A tyrosine on a helix, with a valine and a phenylalanine nearby, marks the binding site on this target, the Na+-translocating membrane potential-generating system MpsC domain-containing protein from Bacillales.

Target sequence: MNTIDTHTKEQQFSNLVRSYRKEYVGKGPNSIRVSFKDNWAIAHMTGVLSKVESFYLNDKRNESMLHYTRTEKIKQMYKEIDVNEMESLVGAKFVKLFTDIDLNDDEVISIFVFDKSIE

Starting minibinder, 88 residues: GIDEELRYLTRRVARFLATARNAEGPQQREHLAVLFDIVTIINKVEDADDGAAALAKHLPELQALIAKFQPLGAELEEDMRRTGRGPR

The two are predicted to dock like this:
Amino acid sequence: MNTIDTHTKEQQFSNLVRSYRKEYVGKGPNSIRVSFKDNWAIAHMTGVLSKVESFYLNDKRNESMLHYTRTEKIKQMYKEIDVNEMESLVGAKFVKLFTDIDLNDDEVISIFVFDKSIE
Amino acid sequence: GIDEELRYLTRRVARFLATARNAEGPQQREHLAVLFDIVTIINKVEDADDGAAALAKHLPELQALIAKFQPLGAELEEDMRRTGRGPR
């Protein structure tokens, strides 16, 4: 169960990420695609900003604070929530998140790092 | 209606963002944590199929968060406009 099983897990992983973000950020992305590579789950998301957040970006002075809430706060969120379902899905322990947002393009790249290969 | 409530909250959060920008060090981080929670609730209301029900569900938490954030600046500004006197 190689490529088909991996594709199914990548889709299930994307559903978990949508669910976590909906619960703890209040809105999931409009689009998400997940790819597994070695011990990384790489999520590419677009449309992550809500209407209210997009409105605040009209004031350039808010950019650093919005960036903080979509980087550092997101990393903190994953340290605090229960990720057992995500770990069970991939068969590995979650180690850390790298994440950044391009506010202008409303685009996020997140790399979930695990303690062993998750292919 | 729900659109009017969301517009009001949006303006309130804009004031909170301005206050957070002017805060120093640890206080700024505390303000941002509260703001993140408020925006999260607003996002849930915007994303919900029934926004009025979602707002009613989250209203107590939203009110508590707003009370924690230091909206004193907004209230004091209103008092200053009305009376010509400031805080302190």

All structures and binding changes here are computed by a model, not measured. The binder's first helix lies against target Tyr56 and Met65, while its second runs from target Tyr68 to the loop at Gly26. Each variant alters the current lead, the best binder so far. Substituted residues are always the binder's.

## Variant 1

Problem: Leu17 in helix 1 rests against target Tyr56 and Met65, while loop residue Gly86 has no steady contact. What do L17Y and G86K do?

Solution: Predicted affinity increases greatly, making this the current lead. Tyr17 keeps both contacts and reaches target Leu66, and helix 2 gains contacts too. The ring probably fills this hydrophobic patch better, though neither substitution is tested alone.

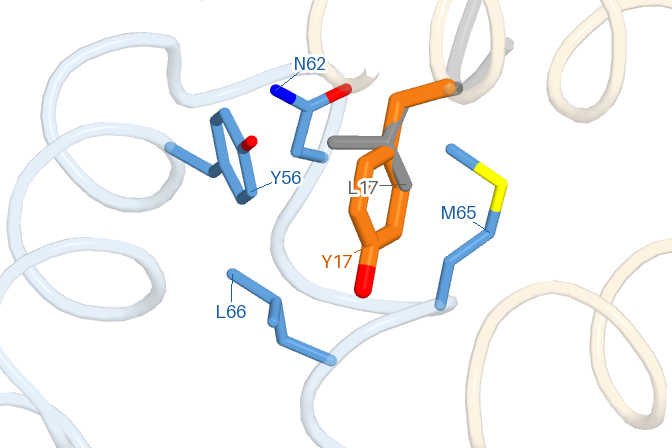
L17Y near target Tyr56, Met65 and Leu66, with the old side chain gray, the new orange and target residues blue. These views use one predicted model apiece and draw its polar contacts as dashes; only those that persist from model to model count as bonds in the text.

## Variant 2

Problem: In helix 1, Thr10 touches target Val52, Phe55 and Tyr56, its backbone hydrogen-bonding to Tyr56. Arg21 salt-bridges target Asp59, hydrogen-bonds to Asn62 and touches Arg61 and Met65. How do T10I and R21E fare?

Solution: Computed binding goes down sharply, and no reliable pose emerges. Glutamate may be repelled by target Asp59, though T10I could contribute.

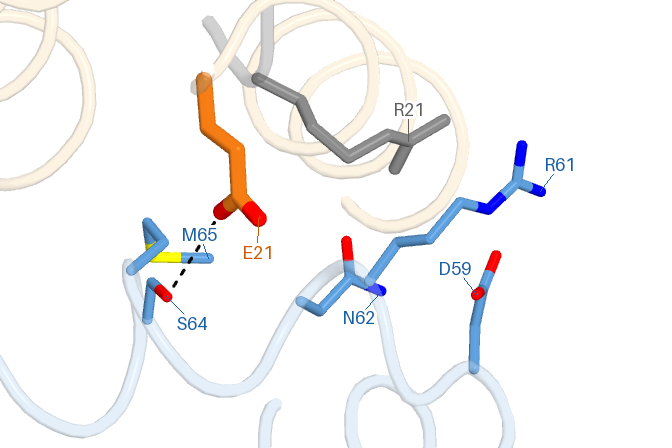
R21E near target Asp59, Arg61 and Asn62.

## Variant 3

Problem: In helix 2, Glu46 touches target Lys51, and Asp47 salt-bridges target Lys22. What follows from E46D and D47G?

Solution: Predicted affinity is about unchanged, so the lead stays. Asp46 only grazes target Lys51 and the salt bridge disappears, suggesting these contacts add little here.

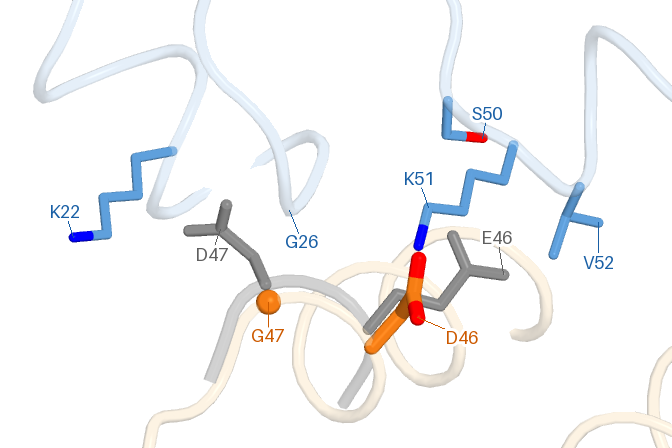
E46D and D47G near target Lys22 and Lys51.

## Variant 4

Problem: In helix 2, Arg29 leans on target Tyr68. Asn43 touches target Gly26 and hydrogen-bonds to Ser50 and the Val25 backbone. What about R29H with N43W?

Solution: Predicted affinity decreases steeply, and the binder cannot be placed confidently. Tryptophan plausibly overcrowds the asparagine's polar niche, although R29H may share responsibility.

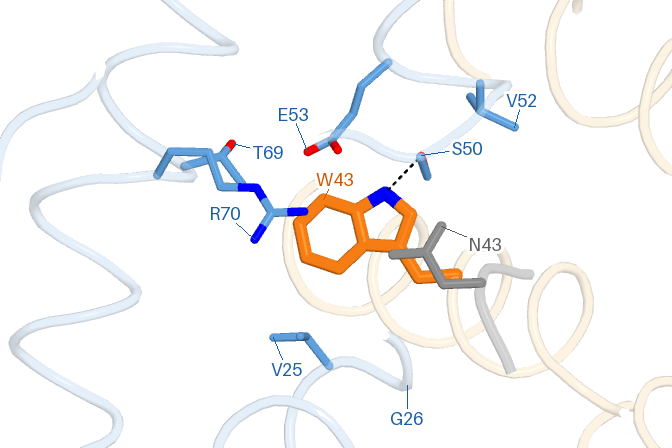
N43W near target Val25, Gly26 and Ser50.

## Variant 5

Problem: Arg21 bonds with target Asp59 and Asn62, while Ala33 in helix 2 brushes target Lys73. How do R21K and A33L compare?

Solution: Computed binding goes far down, leaving the pose uncertain. Lysine keeps the charge but may miss arginine's bonding geometry, or leucine may crowd the interface.

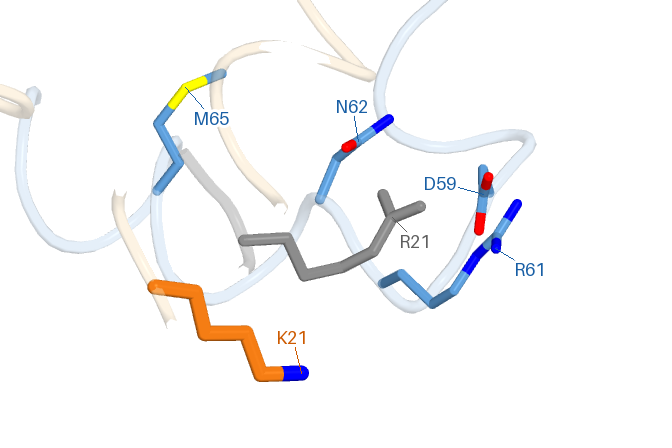
R21K near target Asp59 and Asn62.

## Variant 6

Problem: Ile42 in helix 2 sits against target Val52. What does I42L do?

Solution: Computed binding goes up, and I42L is carried forward. Leu42 still meets target Val52. Glu46 gains contact with target Ser50 and a hydrogen bond to the Lys51 backbone, while Asp47 loses its salt bridge. Leucine's different branching may let the helix seat better.

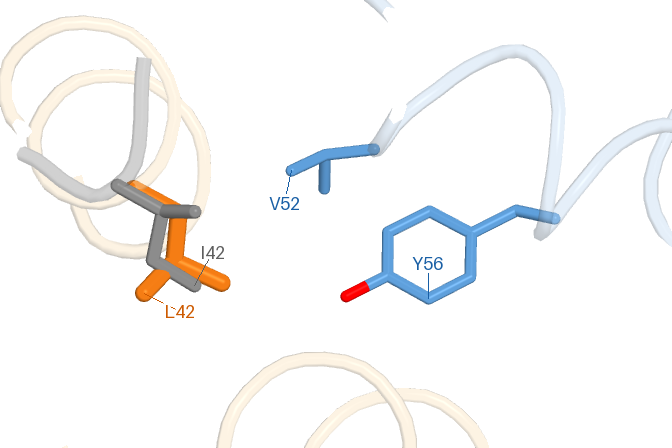
I42L near target Val52 and Tyr56.

## Variant 7

Problem: Thr10 meets target Val52, Phe55 and Tyr56, and Val39 in helix 2 touches target Glu53. What happens with T10V and V39W?

Solution: Predicted affinity decreases greatly, with no dependable pose. Either losing threonine's hydroxyl or adding tryptophan's bulk could be responsible.

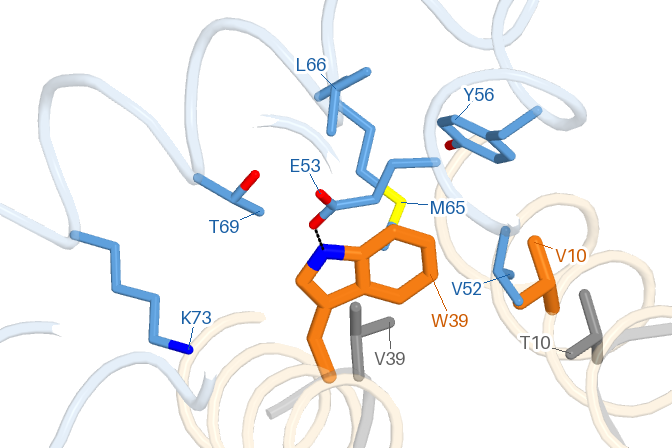
T10V and V39W near target Val52, Glu53 and Tyr56.

## Variant 8

Problem: Tyr17 contacts target Tyr56, Asn62, Met65 and Leu66. His31 in helix 2 has no lasting target partner. How do Y17F and H31M fare?

Solution: Predicted affinity increases, and both join the current lead. Phe17 gives up only target Asn62, and Met31 stays off the target. The patch may prefer a ring without a hydroxyl, but the two effects are not separated.

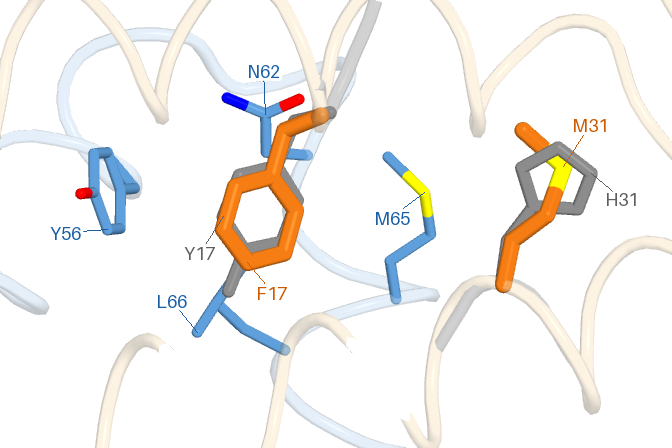
Y17F and H31M, with target Tyr56, Met65 and Leu66.

## Variant 9

Problem: Phe36 in helix 2 covers target Thr69, Lys73 and Ile74, and Asn43 bonds to target Val25 and Ser50. What do F36L and N43T do?

Solution: Computed binding goes down. Leu36 misses target Ile74, while Thr43 keeps the bond to target Ser50 but loses the one to Val25. Both smaller side chains probably lack reach.

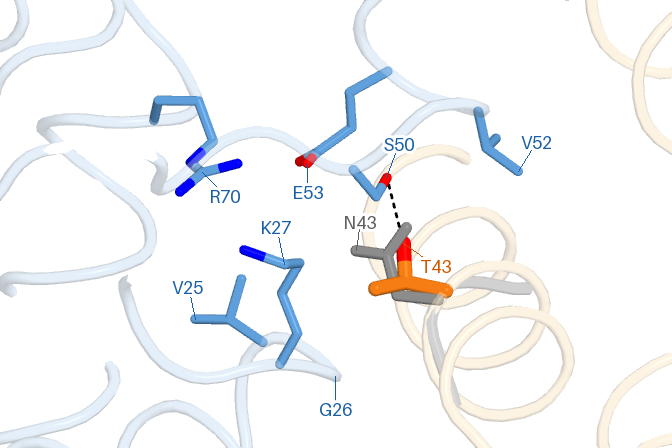
N43T near target Val25, Lys27 and Ser50.

## Variant 10

Problem: Arg11 in helix 1 touches target Phe55, and Glu46 now hydrogen-bonds to the backbone of target Lys51 and Val52. What follows from R11S and E46K?

Solution: Predicted affinity decreases. Ser11 loses contact, and Lys46 merely skims target Lys51. Lysine's side chain cannot accept hydrogen bonds and brings like charges together, which may explain part of the loss.

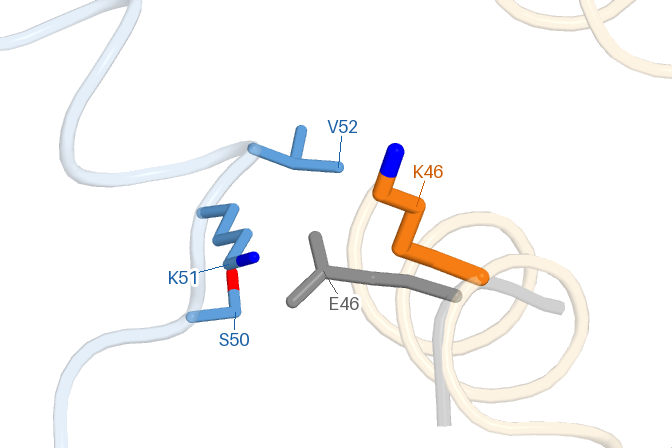
E46K near target Ser50, Lys51 and Val52.

## Variant 11

Problem: Leu6 in helix 1 grazes target Val52, and Arg29 lies against target Tyr68. What about L6I with R29M?

Solution: Computed binding goes down. Met29 still meets target Tyr68, but Ile6 has no steady contact, and binder Thr10, Gln28 and Glu46 lose some packing. The helices may shift slightly.

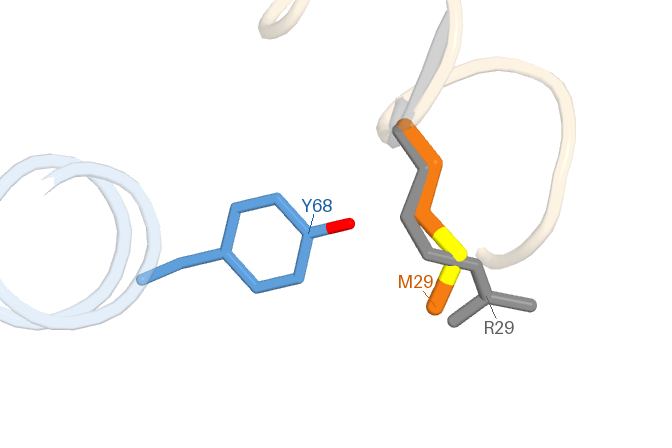
R29M near target Tyr68.

## Variant 12

Problem: Leu32 in helix 2 nestles against target Met65 and Tyr68. How does L32Y fare?

Solution: Predicted affinity decreases. Tyr32 keeps only target Met65, which binder Arg21 and Gln28 no longer touch, and Phe36 loses target Ile74. The ring seems too large for this spot.

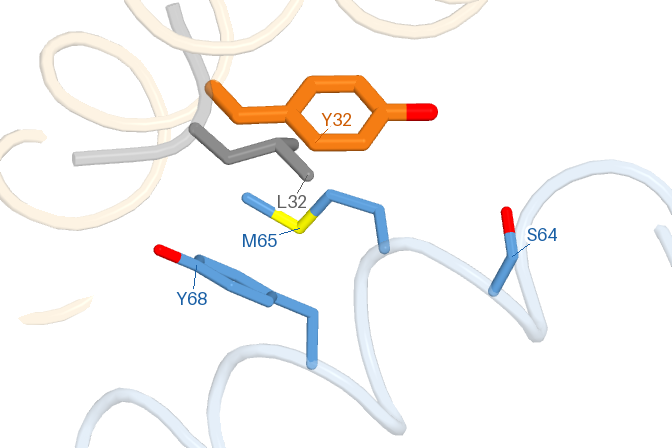
L32Y near target Met65 and Tyr68.

## Variant 13

Problem: Arg21 bonds with target Asp59 and Asn62, and Gln28 in helix 2 touches target Met65. What do R21K and Q28N do?

Solution: Computed binding goes down sharply. Lys21 loses both bonds yet stays near the positive target Arg61, and Asn28 loses contact. Every variant replacing Arg21 fares badly, suggesting its guanidinium group matters, though each carries a second substitution.

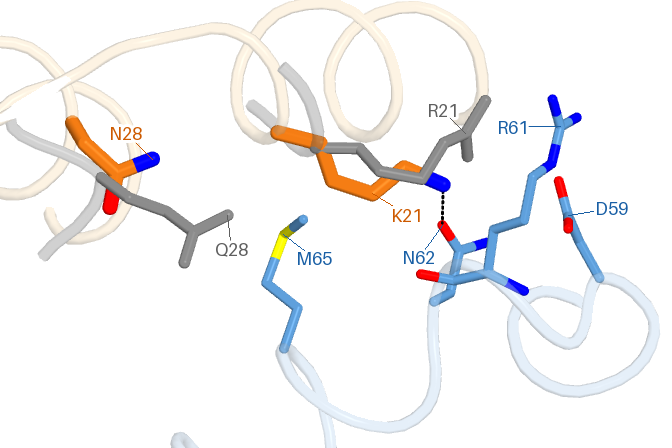
R21K and Q28N near target Asp59, Asn62 and Met65.

## Variant 14

Problem: Phe17 lies against target Tyr56, Met65 and Leu66. What happens with F17V?

Solution: Predicted affinity decreases. Val17 touches target Tyr56 and Asn62 but misses Met65 and Leu66, and binder Thr10 and Ala14 lose hold of target Tyr56. Valine appears too short to span the patch.

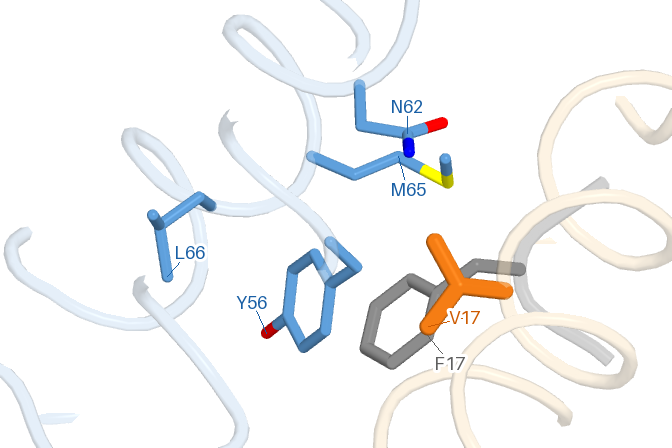
F17V near target Tyr56, Met65 and Leu66.

## Variant 15

Problem: Asp3, early in helix 1, makes no steady target contact. What does D3E do?

Solution: Computed binding holds about level, and the lead stays. Glu3 has the same charge and also lacks a target partner, which probably explains this.

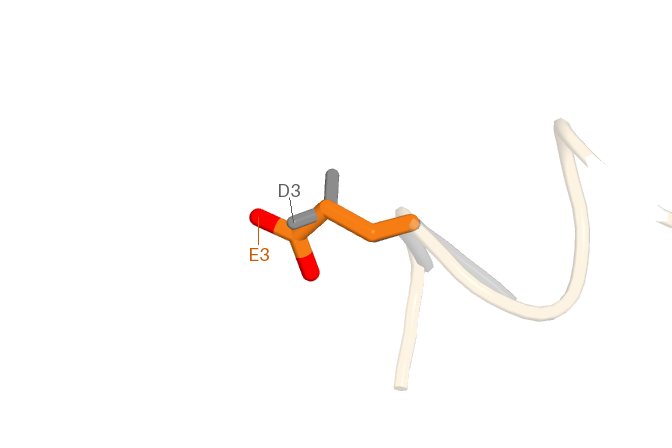
D3E, with no target residue close enough to draw.

## Variant 16

Problem: In the current lead, Asp47 again salt-bridges target Lys22. How does D47E compare?

Solution: Predicted affinity hardly moves, so Asp47 remains. Glu47 touches target Lys27 instead, and Glu46 loses some contacts. The salt bridge looks dispensable.

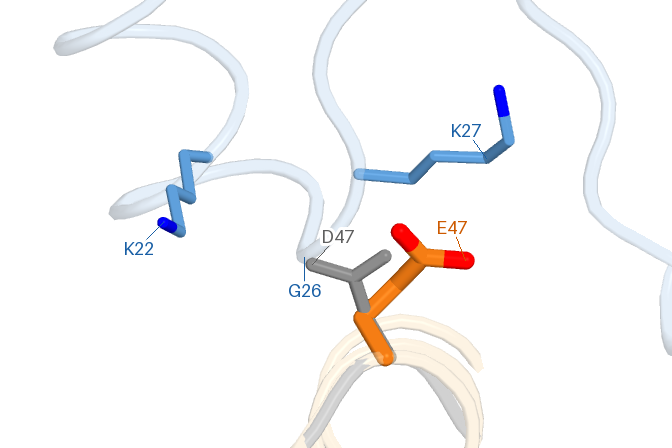
D47E near target Lys22 and Lys27.

## Variant 17

Problem: Phe36 covers target Thr69, Lys73 and Ile74, and Val39 meets target Glu53. What follows from F36W and V39H?

Solution: Computed binding goes down steeply. Trp36 trades target Ile74 for Val25, and His39 hydrogen-bonds to target Glu53. However, Thr10 loses target Tyr56 and Phe17 loses target Leu66, so added bulk on helix 2 may pry helix 1 away.

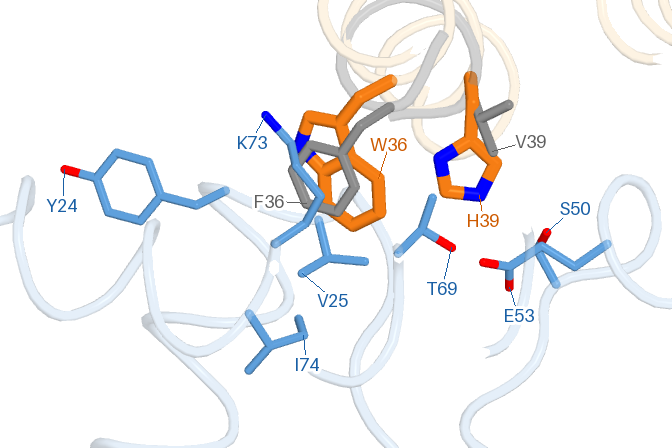
F36W and V39H near target Val25, Glu53 and Lys73.

## Variant 18

Problem: Val13 in helix 1 touches target Tyr56, and Phe17 spans target Tyr56, Met65 and Leu66. How do V13R and F17W fare?

Solution: Predicted affinity stays much the same, and neither is kept. Trp17 preserves the ring's contacts, while Arg13 only brushes target Tyr56. A larger aromatic seems tolerated, though opposing effects could cancel.

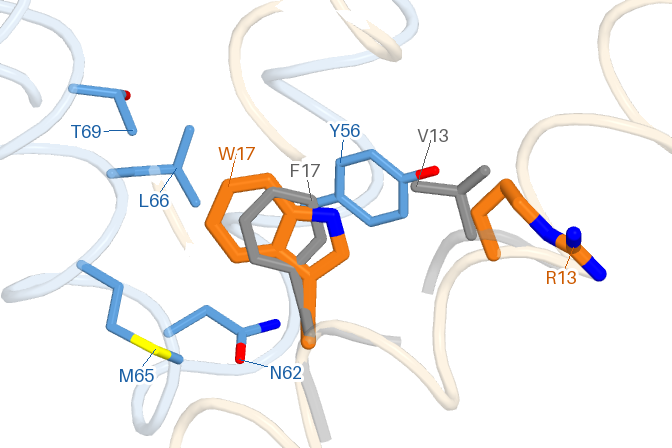
V13R and F17W near target Tyr56, Met65 and Leu66.

## What the predictions favor

The best design is variant 8, which carries L17F, H31M, I42L and G86K and has far higher predicted affinity than the start.

Final sequence: GIDEELRYLTRRVARFFATARNAEGPQQREMLAVLFDIVTILNKVEDADDGAAALAKHLPELQALIAKFQPLGAELEEDMRRTGRKPR

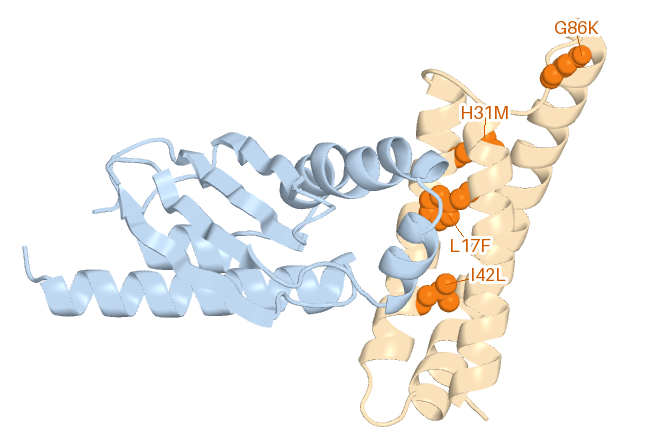
The final complex, with the target pale blue, the binder pale orange and side chains that differ from the start as orange spheres.

On helix 1, the predictions favor an aromatic ring at position 17, phenylalanine in the best design, spanning target Tyr56, Met65 and Leu66. They also appear to favor Thr10 beside target Tyr56 and Arg21 bonded to target Asp59 and Asn62, although that evidence comes from paired substitutions.

On helix 2, they favor leucine at 32, against target Met65 and Tyr68, and at 42, against target Val52. Paired substitutions also support phenylalanine at 36, a compact valine at 39, and Asn43 and Glu46 hydrogen-bonding to the target backbone. Positions 3 and 47 look permissive.

The changes to avoid, by these predictions, are a small side chain at 17, replacement of Arg21, bulky rings at 32, 39 or 43, and a positive charge at 46. Extra bulk seems useful only where it leaves the other helix's contacts intact.